# An antibody Fv against a DUF4398 domain-containing protein

The target is a DUF4398 domain-containing protein from Candidatus Uhrbacteria.

Target sequence: MSKLTIALLTMALLGAGCLSKTPTTSNAPTSVQNQMNGIASSQEVLRAHGLLLVEAKTKGVDPYQVDDWRERGQQTSTLIQEGKYDEATREIEALNAEIRAFLDAME

Starting Fv, numbered sequentially along each chain: VH: QVQLQQPGAELVKPGASVKLSCKASGYTFNFNSMHWVKQRPGRGLEWIGRINGFLDKAKYNEKFKSKATLTVDKPSSTAYMQLSSLTSEDSAVYYCARTVVSDDSLNFYWGQGTTLTVSS VL: QAVVTQESALTTSPGETVTLTCRSSTGAVTDSYYANWVQEKPDHLFTGLIGGNNNRFPGVPARFSGSLIGDKAALTITGAQTEDEAIYFCALPVSSYLVFGGGTKLTVL

A model of the two together, with the target as the first chain:
């Protein structure tokens, strides 16, 4: 339900063709613009999270720890489904910072 | 070669708390998990939880979340498990076990176990 | 709550091949660091045998091998010896937890 709803909103906004420039548009209500920005920000940090998990696995991090990080990232999807995009972004960013610090210390 | 040193036995009274130790040597302590396992005769092995020394964060089996607290002391490469509000049901052998990741496998190195006796 | 199921007991004879199995209630066992096999001998002597479903720990006799059979992890002892009489536990990760099976008591007569 929620992931499909988010994907449909994202596809509709991308399909609107705001690709040539990033002006502040007056065509969408402020609440819709805030929601679109929140969705984009949360998706970007989730993508970064996925890449960090791949790097962790490649570097031989304990799979129990990789699975814990994966589960914690998945739990923030509940926040996204509730429309709490700023909270989700902050939690994923904190999680990603933890993973990055761990991986950097292993070197 | 990883070695995990545990005290052989602890005798404690009901209602007290105890802190069991597991000293690691021969390997880098911080980045692999230390697991804790309970064994009672005829009851097999129960996973209590694990702790990552670098993160200083633990994950618990829900059954043990109010009973056990896992910590580490990085300078001494020692993991600890504190058991609170002890009852006779806590009498058991407690093992620490360290995971080691090699290219193709996840292996466990086990301590010798601590026999905990909770007796009036 | 996940359950890991093993045969409670098996009997074999010296020289025979025996296979122990390990199944998770939550799904198929895969080949990604998941099944570990541990031998318990008297006086709580625990020895790791197999990690990552099929990788022998250094020093483990070649008669011990791990595999996947269908949706289960398997430990095979090819040419069992009397000293192999022991309890064998499998451990599976379920999510980020570790779950032990109840153990298989192997008797070698």
């Amino acid at each position: 339900m929620s992931k499909l709803t988010i994907a449909l909103l994202t596809m509709a906004l991308l399909g609107a063709g705001c690709l040539s420039k990033t002006p502040t548009t007056s065509n969408a209500p402020t609440s819709v613009q805030n929601q679109m920005n929140g969705i984009a920000s949360s998706q970007e940090v989730l993508r970064a999270h996925g890449l960090l998990l791949v790097e962790a696995k490649t570097k031989g991090v304990d799979p129990y720890q990789v699975d814990d990080w994966r589960e914690r990232g998945q739990q923030t999807s509940t926040l996204i489904q509730e429309g709490k995009y700023d909270e989700a972004t902050r939690e994923i960013e904190a999680l990603n910072a933890e993973i990055r610090a761990f991986l950097d210390a292993m070197e | 070669q990883v070695q995990l040193q545990q005290p052989g036995a602890e005798l404690v009274k009901p209602g007290a708390s105890v802190k069991l130790s597991c000293k690691a040597s021969g390997y880098t302590f911080n980045f692999n998990s230390m697991h804790w396992v309970k064994q009672r005769p005829g009851r097999g092995l129960e996973w209590i939880g694990r702790i990552n020394g670098f993160l200083d964060k633990a994950k618990y089996n829900e059954k043990f979340k109010s009973k056990a607290t896992l910590t580490v002391d990085k300078p001494s490469s020692t993991a600890y498990m504190q058991l609170s509000s002890l009852t006779s049901e806590d009498s058991a052998v407690y093992y620490c076990a360290r995971t080691v990741v090699s290219d193709d496998s996840l292996n466990f190195y086990w301590g010798q176990g601590t026999t905990l006796t909770v007796s009036s | 709550q996940a359950v890991v199921t093993q045969e409670s007991a098996l009997t074999t004879s010296p020289g025979e091949t025996v296979t122990l199995t390990c199944r998770s209630s939550t799904g198929a066992v895969t080949d990604s660091y998941y099944a570990n096999w541990v031998q318990e001998k008297p006086d709580h002597l625990f020895t790791g045998l197999i990690g990552g479903n099929n990788n022998r720990f250094p020093g483990v006799p070649a008669r011990f091998s791990g595999s996947l059979i269908g949706d289960k992890a398997a430990l095979t002892i090819t040419g069992a010896q009397t000293e192999d009489e022991a309890i064998y536990f499998c451990a599976l990760p379920v999510s980020s937890y570790l779950v032990f099976g109840g153990g298989t008591k192997l008797t070698v007569l």

All structures and binding outcomes here are computed predictions, not measurements.

## Heavy CDR-H2 and the light-chain loops

The first design pairs heavy F54→P in CDR-H2 with light S95→P in CDR-L3, and predicted binding is weaker. Heavy F54 originally lies against target A101, F102 and A105, while light S95 only grazes target D67 and E71. The variant has no reliable pose, so lost packing and proline's backbone constraints are only possible explanations.

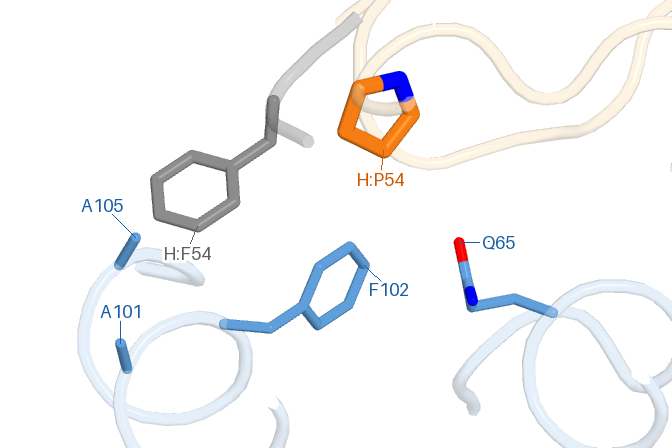
Heavy F54→P beside target Q65, A101, F102 and A105, with the old side chain gray, the new one orange and target residues blue. Throughout, dashed lines are the polar contacts of just the one model drawn; the text counts only contacts that most of the models share.

Light Y34→R, in CDR-L1, leaves predicted binding about the same. The arginine reaches target P63 where the tyrosine has no persistent contact, but this brings no evident benefit and is not kept.

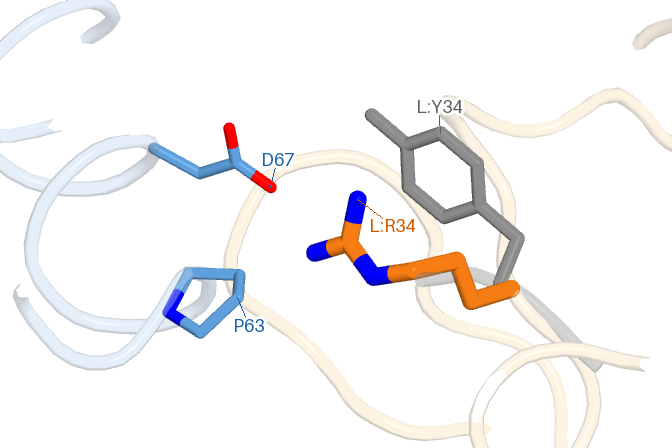
Light Y34→R near target P63 and D67.

Heavy F54→L with light L98→Y, in CDR-L3, underperforms badly in silico. The pair alters both the ring against target F102 and the leucine against target Y64. The complex can no longer be placed with confidence, and either replacement could be responsible.

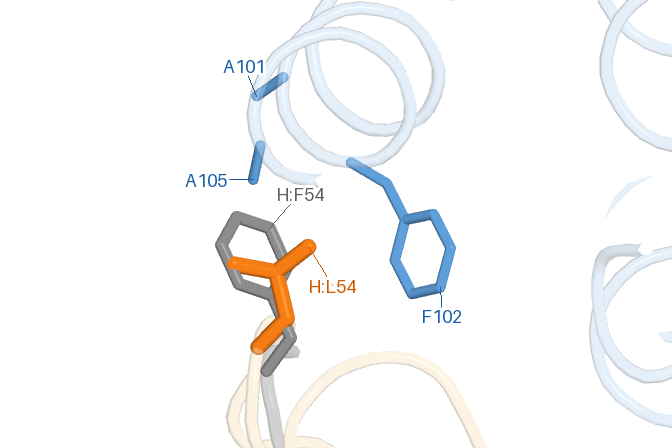
Heavy F54→L with target A101, F102 and A105.

On its own, heavy F54→M is predicted to weaken binding. Methionine still touches target F102 and A105 but loses A101, suggesting that a flat ring covers this hydrophobic helix face better than a flexible chain does. The starting Fv remains the working design.

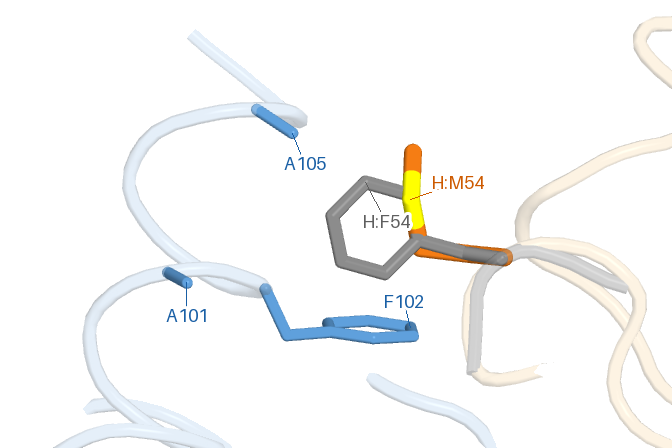
Heavy F54→M with target A101, F102 and A105.

Light L98→M comes out ahead in the prediction and enters the working design. Both side chains rest against target Y64. Elsewhere, heavy T99 shifts its packing from target Y64 to D62, heavy V101 also meets D62, and heavy K59 loses its salt bridge to target E71. These mixed changes do not clearly explain the gain.

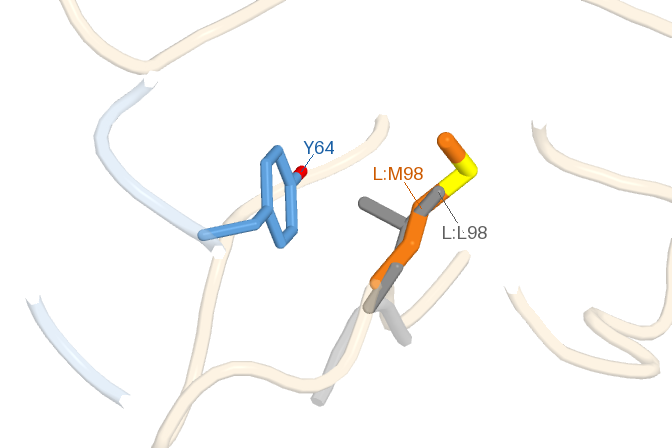
Light L98→M against target Y64.

With heavy N52→L and heavy F54→Y, both in CDR-H2, predicted binding is weaker and the pair is dropped. Both positions still touch target F102, but tyrosine, like methionine, misses target A101. Heavy L55 and K57 lose target E98, and heavy S33 loses its backbone hydrogen bond to target D62. New contacts with target K57 and G60 suggest a shifted pose, which cannot be assigned to either replacement alone.

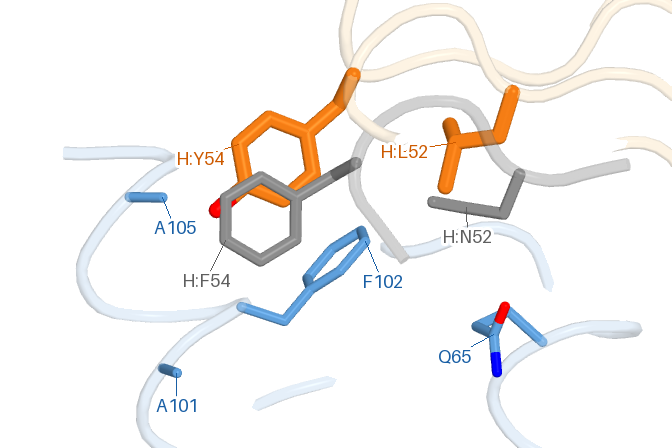
Heavy N52→L and F54→Y with target Q65, A101, F102 and A105.

In the same loop, heavy L55→Q with heavy K57→R comes out behind in the prediction. The leucine nestles among target Q65, E98 and F102, and the lysine forms a salt bridge with E98 despite the nearby positive charge of target R72. Neither successor holds a lasting contact, and the pose shifts. Conserving the charge is evidently not enough to preserve the bridge in this pair.

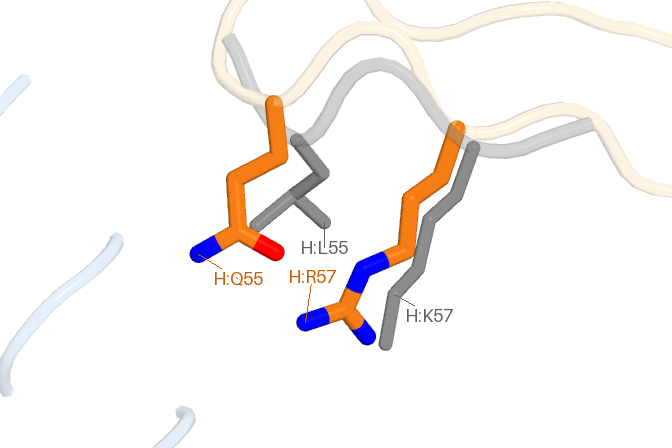
Heavy L55→Q and K57→R, with the old binder laid onto the new pose and no target residue close enough to draw.

## Light CDR-L3 around target Y64

Light P93→L with light Y97→R outperforms the working design in silico, and both are carried forward. Proline touches only target Y64, whereas leucine spans P63, Y64 and D67. Light position 97 merely brushes target Y64 before and after, and heavy K59 regains its bridge to target E71. Leucine's wider reach is a plausible cause, though it is not tested alone.

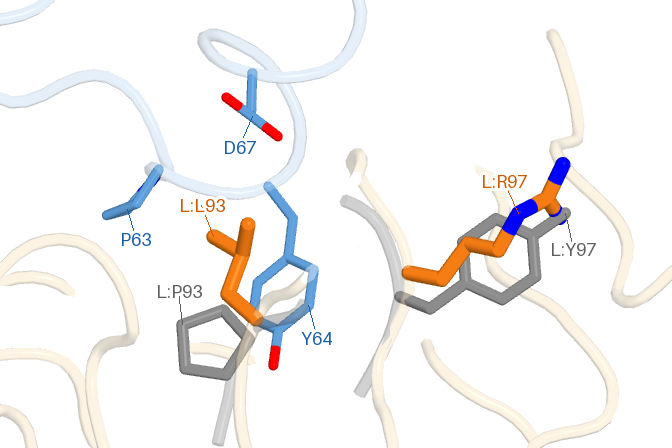
Light P93→L and Y97→R with target P63, Y64 and D67.

Light M98→W is predicted to weaken binding, so methionine stays. Tryptophan also lies against target Y64, and the contacts give no explanation. Its bulk may fit poorly, which would agree with the earlier design carrying tyrosine here.

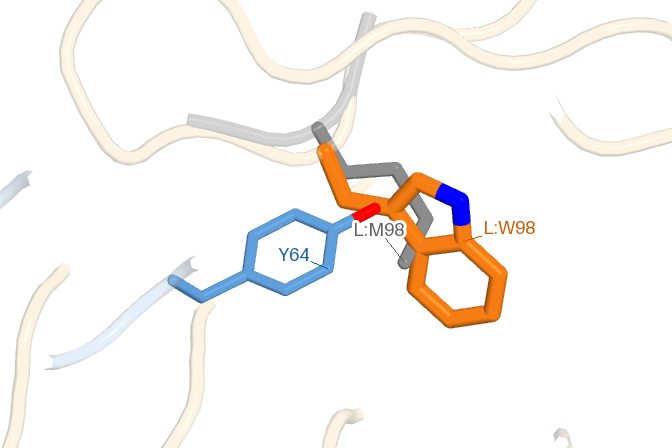
Light M98→W against target Y64.

Combining heavy S102→E in CDR-H3 with the reversion light M98→L makes little difference to the prediction, and neither is adopted. Heavy position 102 has no stable target contact either way. Leucine retains target Y64, and heavy T99 moves its packing back from target D62 to Y64. Methionine's earlier advantage may depend on its surroundings, or the glutamate may mask its loss.

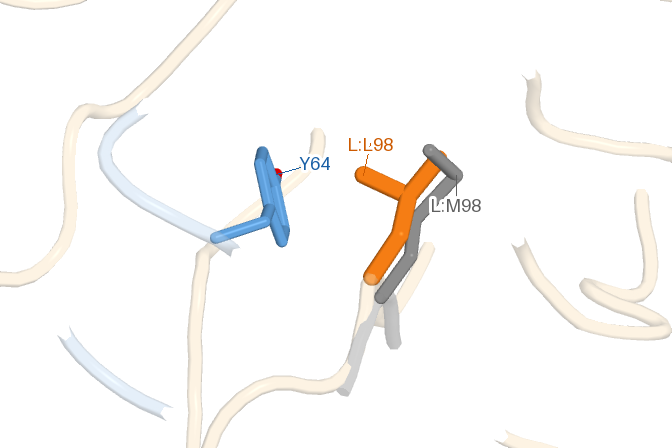
Light M98→L against target Y64.

Predicted binding is much weaker with light L93→V and light S95→T. Valine keeps target Y64 but gives up P63 and D67, while threonine, like serine, only skims target D67 and E71. Heavy T99 again shifts toward target Y64. The shorter, branched valine is the likelier culprit, since proline here also reaches only Y64, but threonine cannot be excluded.

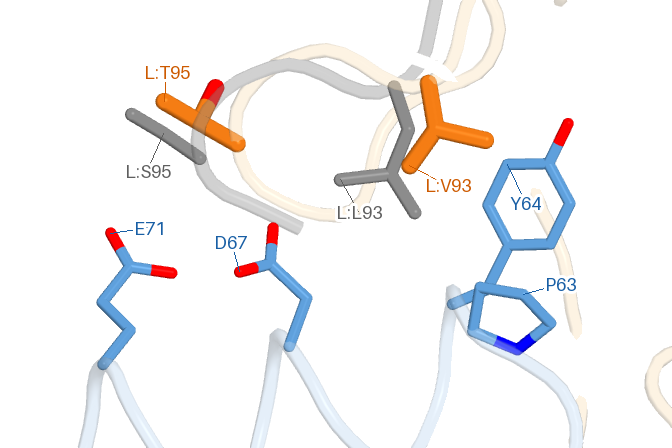
Light L93→V and S95→T with target P63, Y64, D67 and E71.

## Heavy CDR-H1, CDR-H3 and their light-chain neighbors

Heavy T99→N in CDR-H3, together with light S95→E, comes out level in the prediction. Asparagine preserves the hydrogen bond to target D62 without threonine's packing, and the glutamate stays marginal beside target D67 and E71. The hydrogen bond may be what matters at heavy position 99. The working design is unchanged.

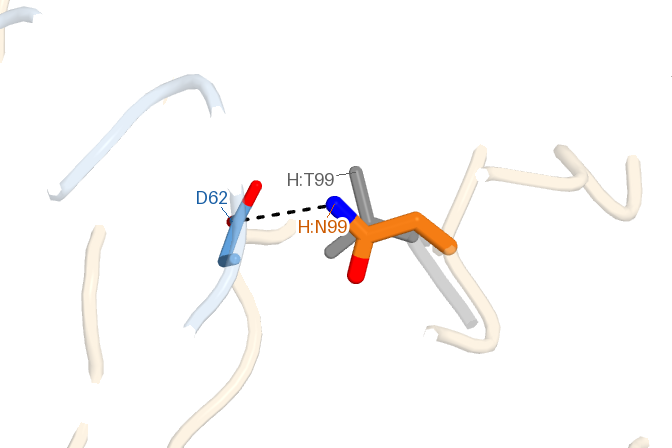
Heavy T99→N beside target D62.

Heavy H35→L in CDR-H1 with light Y34→W performs about equally in silico and is set aside. Leucine loses the histidine's contact with target Y64, while tryptophan touches target P63, as light Y34 by now does too. Heavy R50 loses a salt bridge to target D68 and heavy L55 leaves target Q65, while heavy N52 gains target F102. These changes may be minor or may cancel.

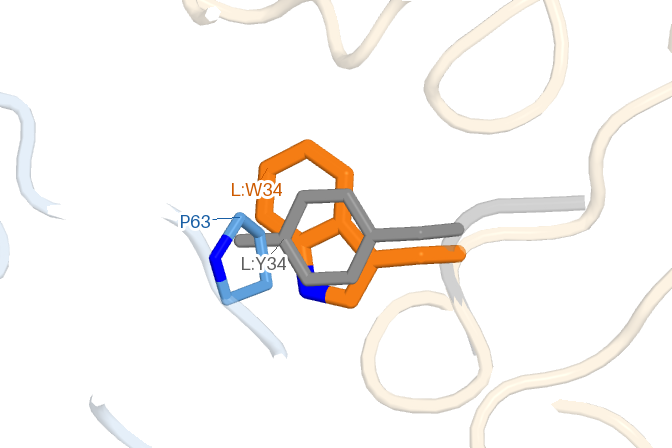
Light Y34→W beside target P63.

Predicted binding holds steady with heavy F31→Y in CDR-H1 and heavy L106→F in CDR-H3, and neither is retained. Tyrosine keeps target F102, A105 and M106 and adds a hydrogen bond to the A105 backbone. Phenylalanine covers target P63 and Y64 just as leucine does. The extra bond may only repay the cost of displacing water.

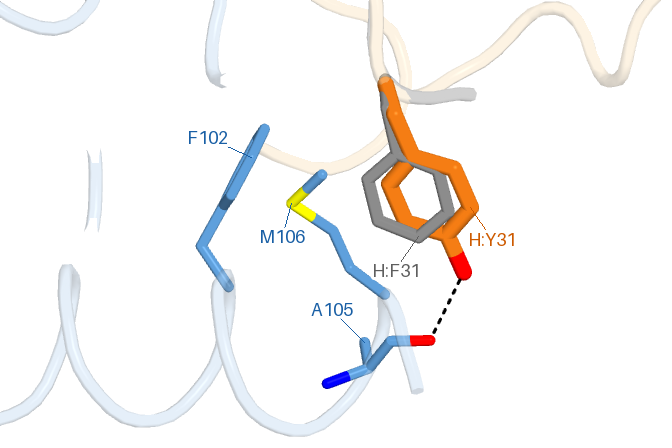
Heavy F31→Y with target F102, A105 and M106.

Heavy S33→N in CDR-H1 with heavy F108→L in CDR-H3 is predicted to strengthen binding, and both join the working design. Asparagine keeps serine's hydrogen bonds to target D62 and adds packing against it, while leucine gives up the phenylalanine's contact with target Y64. Around them, heavy T99 meets target Y64, heavy R50 settles against target D68, and heavy N52 hydrogen-bonds to target Q65. A closer fit around D62 could explain the gain, as could room freed by the smaller leucine.

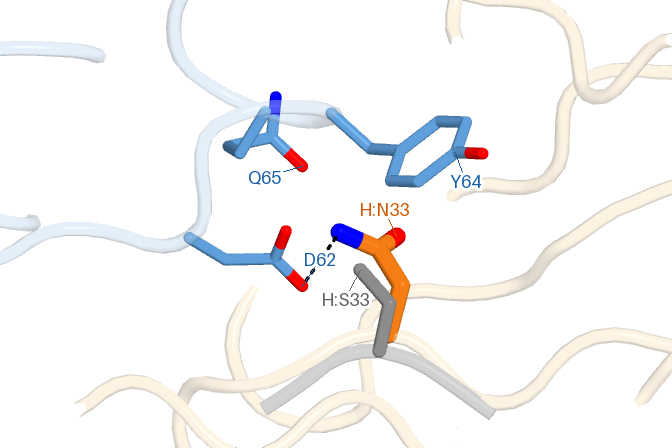
Heavy S33→N with target D62, Y64 and Q65.

## The whole interface

The best design carries heavy S33→N and F108→L with light P93→L, Y97→R and L98→M. Its predicted binding is far stronger than that of the starting Fv, and its interface is modelled with confidence.

Final sequences: VH: QVQLQQPGAELVKPGASVKLSCKASGYTFNFNNMHWVKQRPGRGLEWIGRINGFLDKAKYNEKFKSKATLTVDKPSSTAYMQLSSLTSEDSAVYYCARTVVSDDSLNLYWGQGTTLTVSS VL: QAVVTQESALTTSPGETVTLTCRSSTGAVTDSYYANWVQEKPDHLFTGLIGGNNNRFPGVPARFSGSLIGDKAALTITGAQTEDEAIYFCALLVSSRMVFGGGTKLTVL

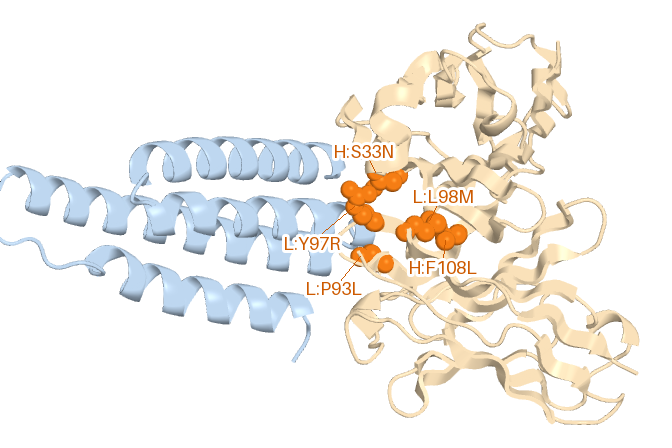
The final complex, with the target pale blue, the binder pale orange and side chains that differ from the start as orange spheres.

The predictions favor hydrophobic cover over two patches of the target. Around target P63 and Y64, they prefer leucine at light 93 and methionine, or in some settings leucine, at light 98, with leucine or phenylalanine at heavy 106. Around target F102, they prefer phenylalanine at heavy 54, flanked by leucine at heavy 55 and an aromatic ring at heavy 31.

The target's acidic residues take polar partners in the favored models. Target D62 accepts hydrogen bonds from asparagine at heavy 33 and threonine or asparagine at heavy 99. Heavy R50, K57 and K59 supply positive charge for target D68, E98 and E71, and light S96 also hydrogen-bonds to E71.

The predictions argue against replacing heavy F54, disturbing heavy L55 and K57 together, shortening light L93, or putting a large aromatic at light 98, although much of that evidence comes from paired replacements. An added contact alone, as at light 34 or heavy 31, need not strengthen predicted binding.